The target was a bacterial molybdopterin synthase sulfur carrier subunit, a small protein that delivers sulfur during synthesis of the molybdenum cofactor. The site was a largely nonpolar patch of strands and loops, bordered by charged side chains.

Target sequence: MGLNLIKVKVYSILTLKKILGQREFEVSIPPGSTVKDLLFWMINKWGDKLTRHLFTPGSNSLLPHIRLMVNGRSIEFLNGVETILQDGDEFLMLPIVSGG

The starting design, a 69-residue minibinder with three helices: GPLTAEELDELVDEIIKAILVEFYKANPDPVKKLDDEDATPETKKKIPSSERKLYQIIMSLIKKNKELQ

Predicted starting complex, target first:
Amino acid sequence: MGLNLIKVKVYSILTLKKILGQREFEVSIPPGSTVKDLLFWMINKWGDKLTRHLFTPGSNSLLPHIRLMVNGRSIEFLNGVETILQDGDEFLMLPIVSGG
Amino acid sequence: GPLTAEELDELVDEIIKAILVEFYKANPDPVKKLDDEDATPETKKKIPSSERKLYQIIMSLIKKNKELQ
């Protein structure tokens, strides 16, 4: 079937929306791409200011106050950053506010 | 006067922030209770409905904000 790329809708709120400058945008990536691949695509575009907000310095480990959701499911309930994305997926980056 | 687009967008984020604060007060670690020994990896991937409801509320606010622009 036709396309070599899938399209994922990305949504941002709060601090992440301010870093990205957009509440929603669409990313075209190869079929079989994972959440990790999407995160690196975004880091290539927004650079260090996004990296510092998502990852522990010097590592590929997500900061504990960031929750990533695919179609309303936290990736913790899926396959983590290795979760495979599908065409039409909705990706929400959810900063956990306050230490509560 | 009526809200500007920027003011409406900021209000939507303030509402989302308040919802998140209340959700994580009531659910400090929504994943921590999935360590049941009898649960399979596939069963542990079946998502609690409370997190899906949070997502639906957030997405409805984002989409309503877009409609009002």

The structures and outcomes described here all came from computer models of the interface, and none was measured.

At the start, the binder's first helix lay against target Ile13, Leu14, Leu94 and Val97, with binder Asp9 and Asp13 forming salt bridges to the basic rim. The short second helix reached target Phe77, and the third crossed target Tyr11, Met69 and Leu92. Each trial edited the incumbent, meaning the best design so far, and was compared with it.

Trial 1 made the edits F23H, P48Q and Y55F, and predicted binding was stronger. In helix 3, binder Phe55 kept the tyrosine's packing against target Met69, Asn71, Gly72 and Leu92 but gave up its hydrogen bond to Glu90. A hydroxyl is costly to bury, so this pocket may prefer a plain ring. Binder Gln48 met target Phe77 as the proline had, and position 23 stayed clear of the target. No edit could be credited alone, and all three were carried forward.

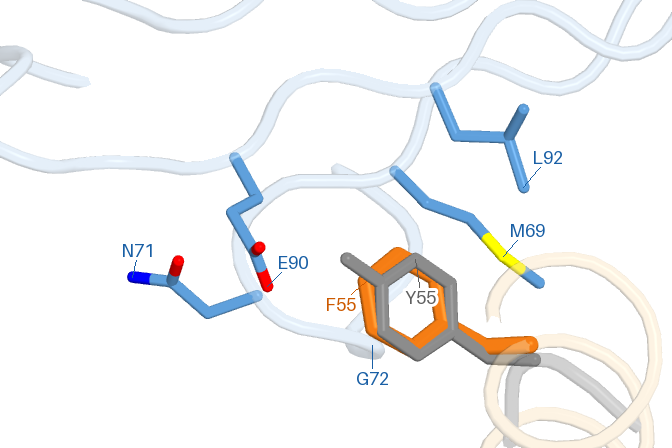
Y55F is shown with the old side chain in gray, the new one in orange, and target Met69, Asn71, Gly72, Glu90 and Leu92 in blue. Each close-up shows one of several predicted models, with close polar atoms joined by dashes; the text counts only contacts that most of the models share.

Trial 2 combined P28R, M59F and I62L, and the modelled interface deteriorated. Binder Phe59 spread from target Tyr11 onto Glu90 and Leu92, while binder Leu62 added target Ile13 to its contacts. Loop position 28 had no lasting contact either way. More packing did not help, perhaps because the ring fitted poorly or the loop needed its proline.

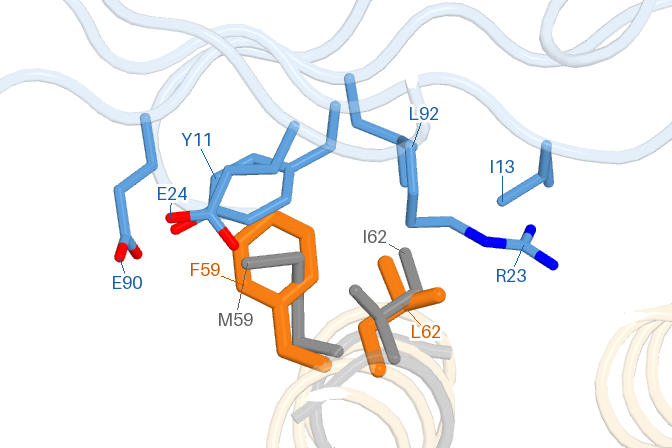
I62L and M59F are shown near target Tyr11, Ile13, Arg23, Glu90 and Leu92.

In trial 3, D13M, L34T and F55V were predicted to be severely damaging. The binder could no longer be placed with confidence, so only the old contacts offered clues. Binder Asp13 had paired with target Lys17 and Arg23, which neutral methionine cannot do. Threonine and valine were also small substitutes for the side chains that had covered target Phe77 and the Met69 pocket.

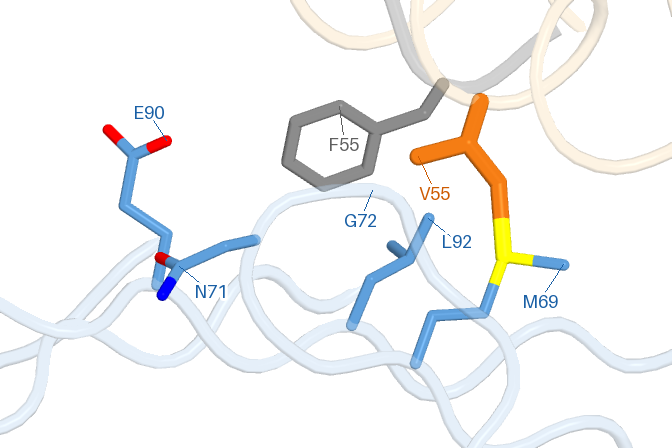
F55V is shown with target Met69, Asn71, Gly72, Glu90 and Leu92.

Trial 4 introduced P30M, F55W and M59P, giving weaker predicted binding. Binder Met30 gained packing against target Arg67. The larger binder Trp55 reached target Tyr11 and Glu90 but lost Met69, suggesting that it sat differently in the pocket. Binder Pro59 still touched target Tyr11, although proline lacks a backbone hydrogen-bond donor and may have strained helix 3.

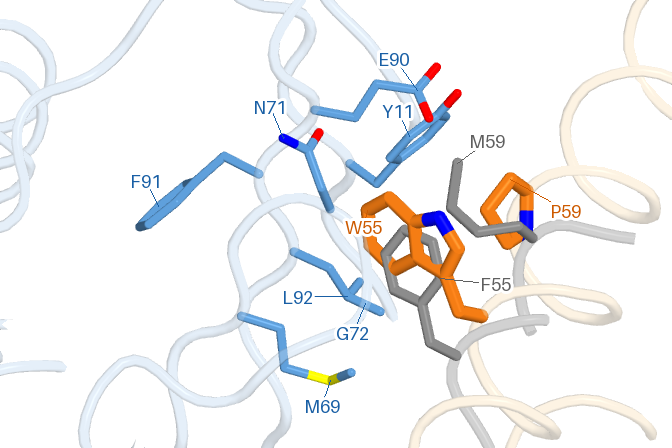
F55W and M59P are shown beside target Tyr11, Met69, Gly72, Glu90 and Leu92.

The edits of trial 5, Q48A, R52Q and Q56N, were predicted to be tolerated, with no clear gain or loss. Binder Ala48 still reached target Phe77. Binder Gln52 rested against target Gly72, replacing the arginine's hydrogen bond to the Asn71 backbone, and position 56 remained out of contact. These helix 3 positions seemed forgiving, but the incumbent stayed.

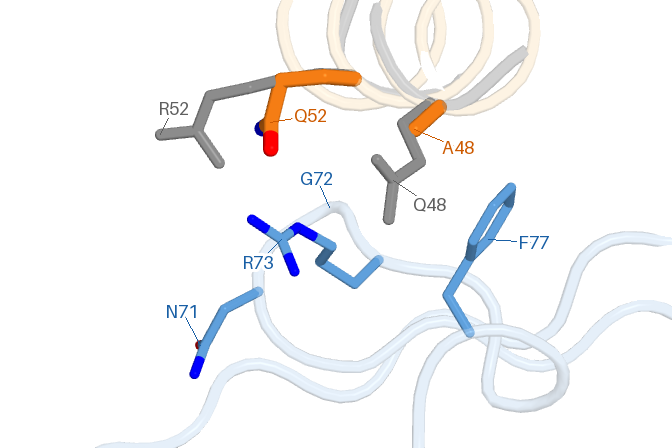
R52Q and Q48A are shown with target Asn71, Gly72, Arg73 and Phe77.

With L20H, I58V and N65S in trial 6, the modelled interface deteriorated. Binder His20 touched more of the target than leucine had and formed hydrogen bonds to the backbone of Pro95 and Val97, but it put a polar ring among nonpolar groups. Binder Val58, one carbon shorter than isoleucine, lost target Leu92 and only grazed Ile13. Position 65 remained marginal. Buried polarity or looser packing could have explained the result.

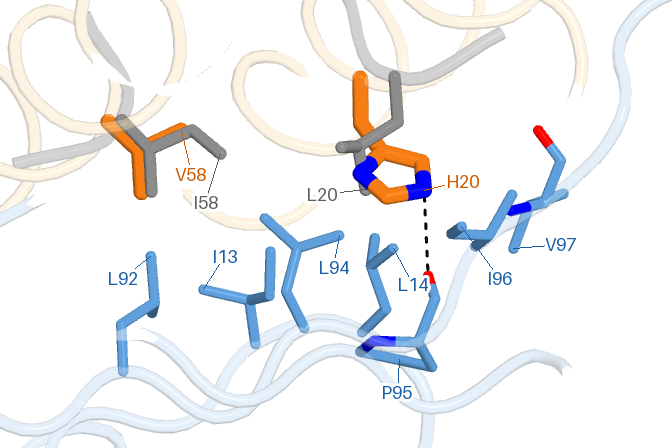
L20H and I58V are shown among target Ile13, Leu14, Leu92, Leu94, Pro95 and Val97.

Trial 7 paired V31A with N65M, and predicted binding was essentially unchanged. In helix 2, binder Ala31 gave up most of the valine's contact with target Arg67 and Glu76. Binder Met65 lay against target Arg23, which asparagine had only brushed. The two effects may have cancelled, or both may have been small. Neither edit was kept.

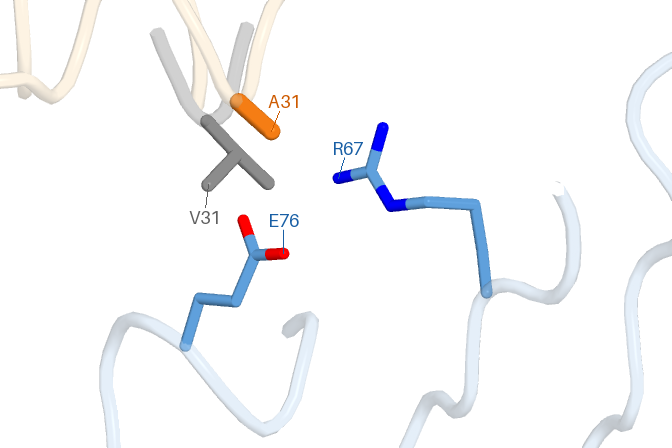
V31A is shown next to target Arg67 and Glu76.

For trial 8, the edits were K44I, E51Q and F55K, and predicted binding weakened. Binder Ile44 gained packing on target Phe77, and binder Gln51 added a hydrogen bond to target Ser74. Binder Lys55 formed a salt bridge with target Glu90 but lost Met69 and Asn71, while binder Lys63 lost its own bridge to Glu90. The design thus exchanged one ion pair for another and gave up a ring's broad coverage, probably a poor trade.

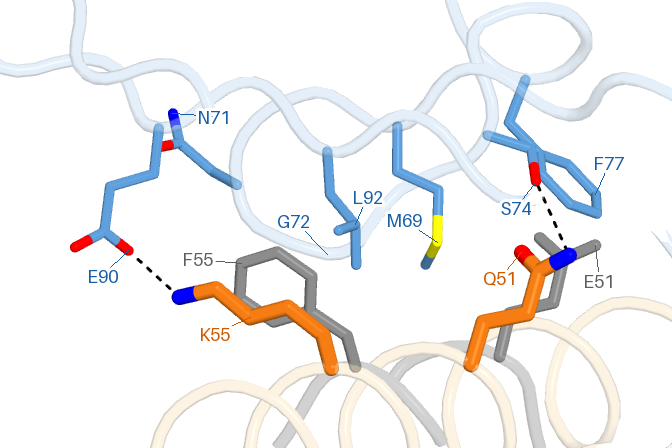
F55K and E51Q are shown with target Met69, Gly72, Ser74, Glu90 and Leu92.

Trial 9 brought together V12I, K17R and F55K, and the modelled interface deteriorated sharply. Binder Ile12 met target Arg23 much as valine had, but binder Arg17 only skimmed target Leu14, where the lysine had packed. Binder Lys55 again took over the bridge to target Glu90 and left Met69 uncovered. The recurrence cast suspicion on a charge at position 55, though the loosened contact in helix 1 may have contributed.

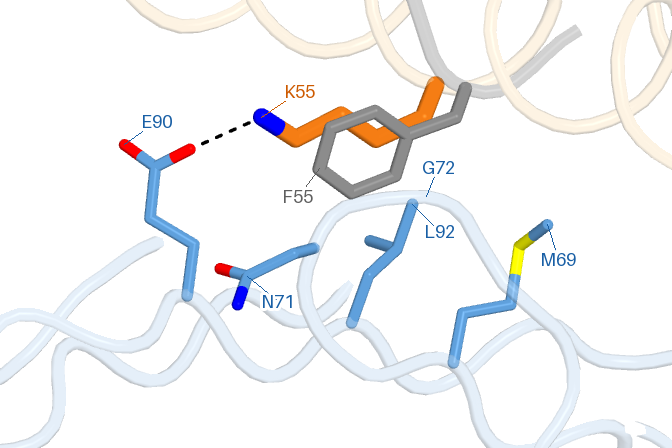
F55K is shown against target Met69, Asn71, Gly72, Glu90 and Leu92.

Predicted binding was much weaker after L20F, I47T and M59G in trial 10. Binder Phe20 spread across target Leu14 and the stretch from Leu94 to Val97, and binder Thr47 still touched target Phe77. Binder Gly59, having no side chain, lost target Tyr11 altogether. Glycine also destabilizes helices, which made it a plausible cause, though the bulkier ring at position 20 could not be excluded.

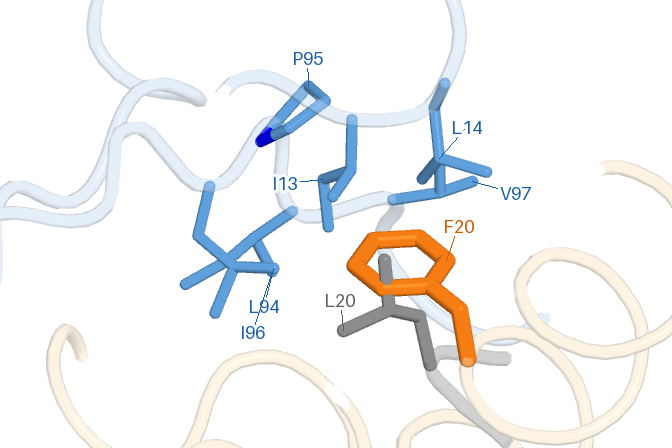
L20F is shown near target Leu14, Leu94, Pro95, Ile96 and Val97.

Trial 11 tested I47M with F55Y, a pair predicted to be damaging. Binder Tyr55 recovered the original hydrogen bond to target Glu90 and kept its packing, while binder Met47 lost the isoleucine's hold on target Phe77. Together with trial 1, this suggested that the hydroxyl offered little, but the lost Phe77 contact was an equally reasonable explanation.

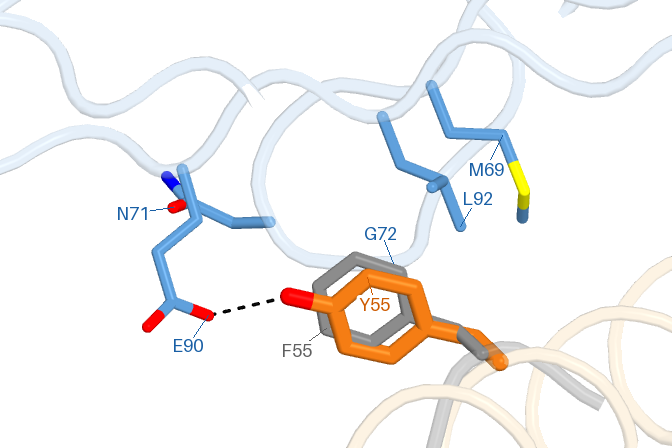
F55Y is shown with target Met69, Asn71, Gly72, Glu90 and Leu92.

In trial 12, E10A and I16D were applied, and the modelled interface improved. Position 10 had no stable contact before or after, and binder Asp16 touched target Ile13 and Leu14 just as isoleucine had. These contacts did not explain the gain. Alanine may have steadied helix 1, or aspartate may have suited the nearby basic rim, although it formed no salt bridge. Elsewhere, binder Leu20 gained target Ile13 and binder Leu54 gained target Leu94. Both edits joined the incumbent.

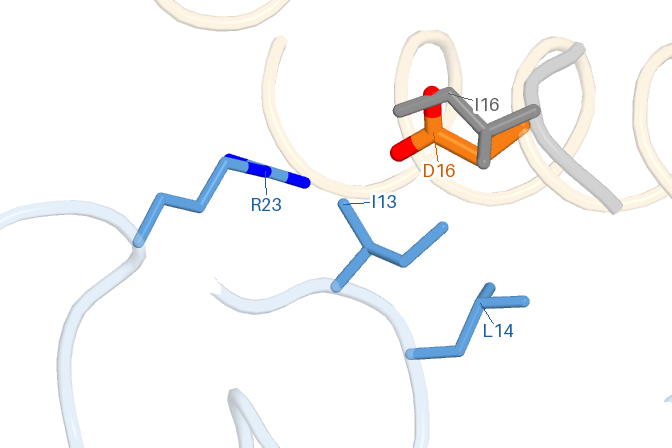
I16D is shown beside target Ile13, Leu14 and Arg23.

Trial 13 made I47P and E51G, and predicted binding became far weaker. No reliable bound arrangement emerged. In the incumbent, both positions had touched target Phe77, and binder Glu51 had also met target Met69 and formed a hydrogen bond to the Ser74 backbone. Proline and glycine, one turn apart, probably disrupted both these contacts and the early part of helix 3.

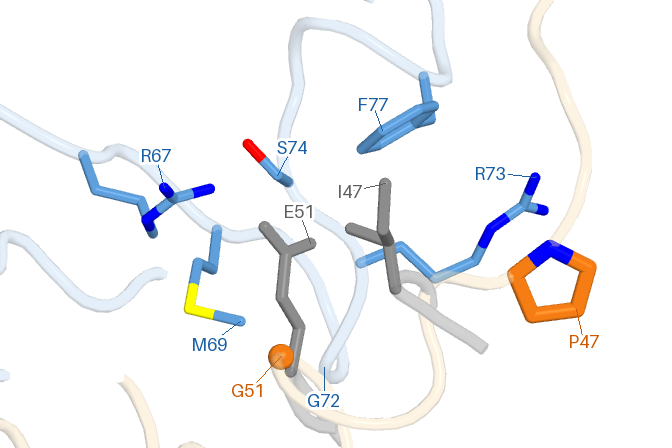
E51G and I47P are shown near target Met69, Ser74 and Phe77.

The modelled interface deteriorated greatly with D16W, L34Y and L54Y in trial 14. Binder Trp16 extended to target Leu94, while binder Leu20 lost both that residue and target Ile13. Binder Tyr54 also failed to keep the leucine's contact with target Leu94, and binder Tyr34 left target Phe77. Three larger side chains at once may have crowded the binder and displaced its existing packing.

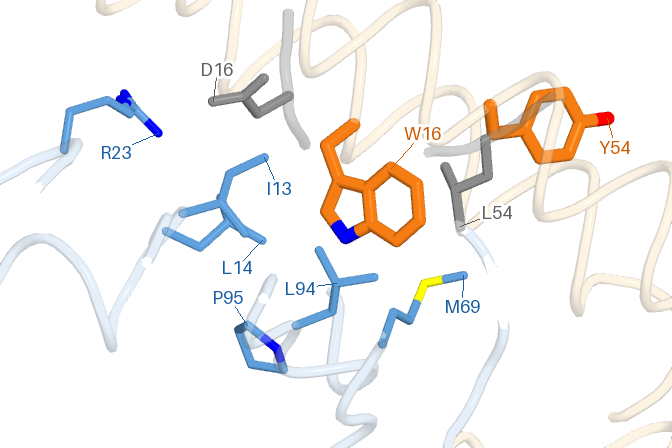
D16W and L54Y are shown with target Ile13, Leu14, Met69 and Leu94.

Trial 15 combined K17A, E51Q and F55K, which were predicted to be highly damaging. The model left the binder's placement uncertain. Alanine removed most of the side chain that had covered target Leu14, glutamine neutralized binder Glu51, and lysine again replaced the ring over target Met69 and Leu92. Weakening packing on two helices together may have been too much.

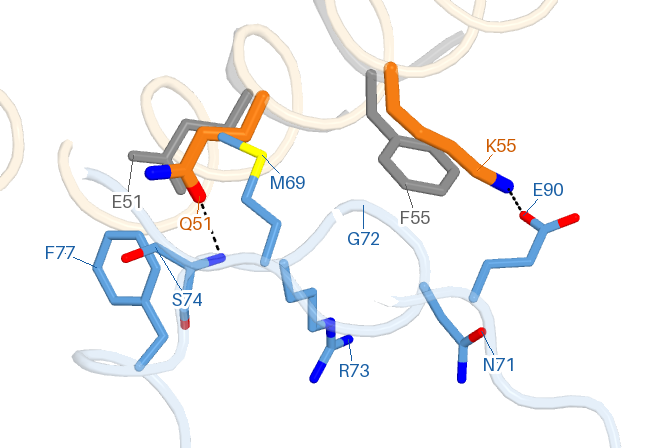
F55K and E51Q are shown near target Met69, Gly72, Ser74, Phe77 and Glu90.

In trial 16, K17Y, L34Y and N65H were predicted to be advantageous. Binder Tyr17 kept target Leu14 and added Val97, offering a broad ring to two nonpolar side chains. Binder His65 packed against target Arg23 and formed a hydrogen bond with it, where asparagine had scarcely reached. Binder Tyr34 held target Phe77 this time, so its loss of contact in trial 14 seemed to depend on the accompanying edits. All three were carried forward, with their separate contributions unresolved.

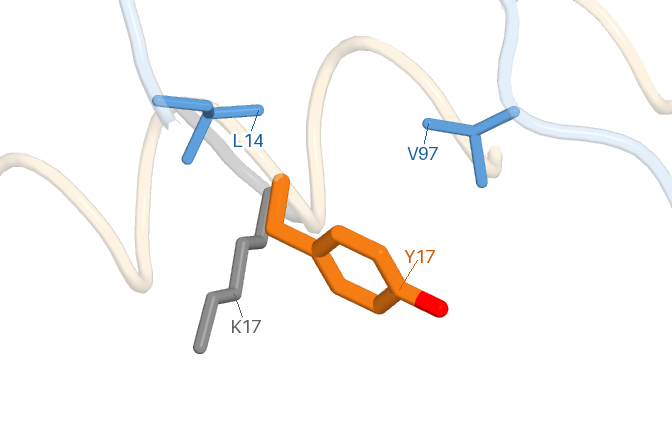
K17Y is shown against target Leu14 and Val97.

Trial 17 introduced D16N, P30I and Q48N, and predicted binding fell steeply. Binder Asn16 kept target Ile13 but lost Leu14, while positions 30 and 48 made only glancing contacts before and after. Asparagine is nearly the size of aspartate, so the result fitted a role for negative charge at position 16. Removing the proline near the start of helix 2 could also have mattered.

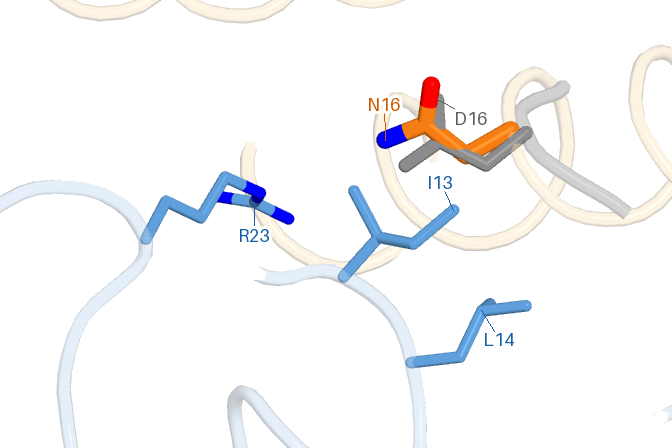
D16N is shown with target Ile13, Leu14 and Arg23.

With M59Y and K63H in trial 18, the modelled interface deteriorated markedly. Binder Tyr59 kept the packing on target Tyr11 and Glu90 and added a hydrogen bond to Glu90. Binder His63 met target Tyr11, whereas lysine had lain at the edge of Glu90, and binder Ile62 lost target Arg23. The contacts hardly accounted for so large a decline, though two rings may have crowded this face of helix 3.

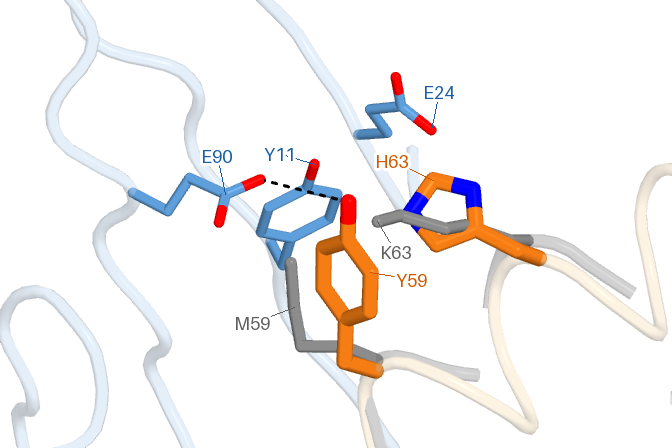
M59Y and K63H are shown beside target Tyr11, Glu24 and Glu90.

The best design overall came from trial 16. It carried E10A, I16D, K17Y, F23H, L34Y, P48Q, Y55F and N65H, had a confidently modelled interface, and was predicted to bind much more strongly than the start.

Final sequence: GPLTAEELDALVDEIDYAILVEHYKANPDPVKKYDDEDATPETKKKIQSSERKLFQIIMSLIKKHKELQ

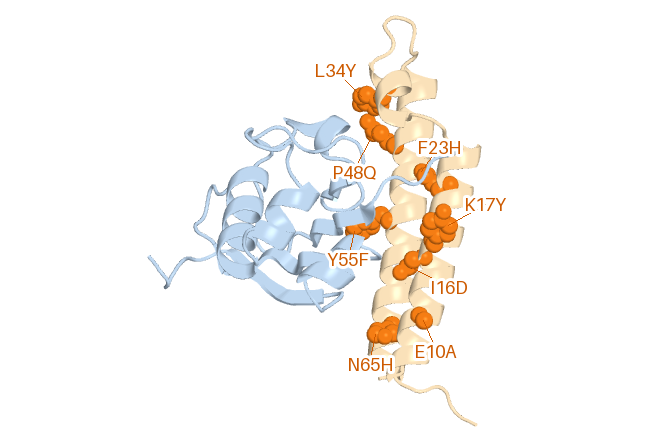
The final complex is shown with the target in pale blue, the binder in pale orange, and side chains that differ from the start as orange spheres.

Because edits always came in groups, the preferences at single positions remained inferences. The predictions favored a nonpolar center, with binder Phe55 over target Met69 and Leu92, and binder Leu20, Ile58, Met59 and Ile62 covering target Leu94, Ile13 and Tyr11. They also favored an aromatic ring at binder position 17, spanning target Leu14 and Val97, and packing by binder Tyr34 and Ile47 around target Phe77.

At the rim, the favored design paired binder Asp9 and Asp13 with target Lys17 and Arg23, placed binder Asp16 nearby, and set binder His65 against target Arg23. Binder Glu51 rested on target Met69, and binder Lys66 paired with target Glu24. Binder positions 48, 52 and 56 appeared to allow some freedom.

The predictions argued against lysine or a small side chain at binder position 55, rings at 20 and 59, and new glycines or prolines in helix 3. Extra hydrogen bonds and salt bridges often appeared in designs that fared worse, so the models favored keeping the nonpolar packing intact and matching charges around its edge.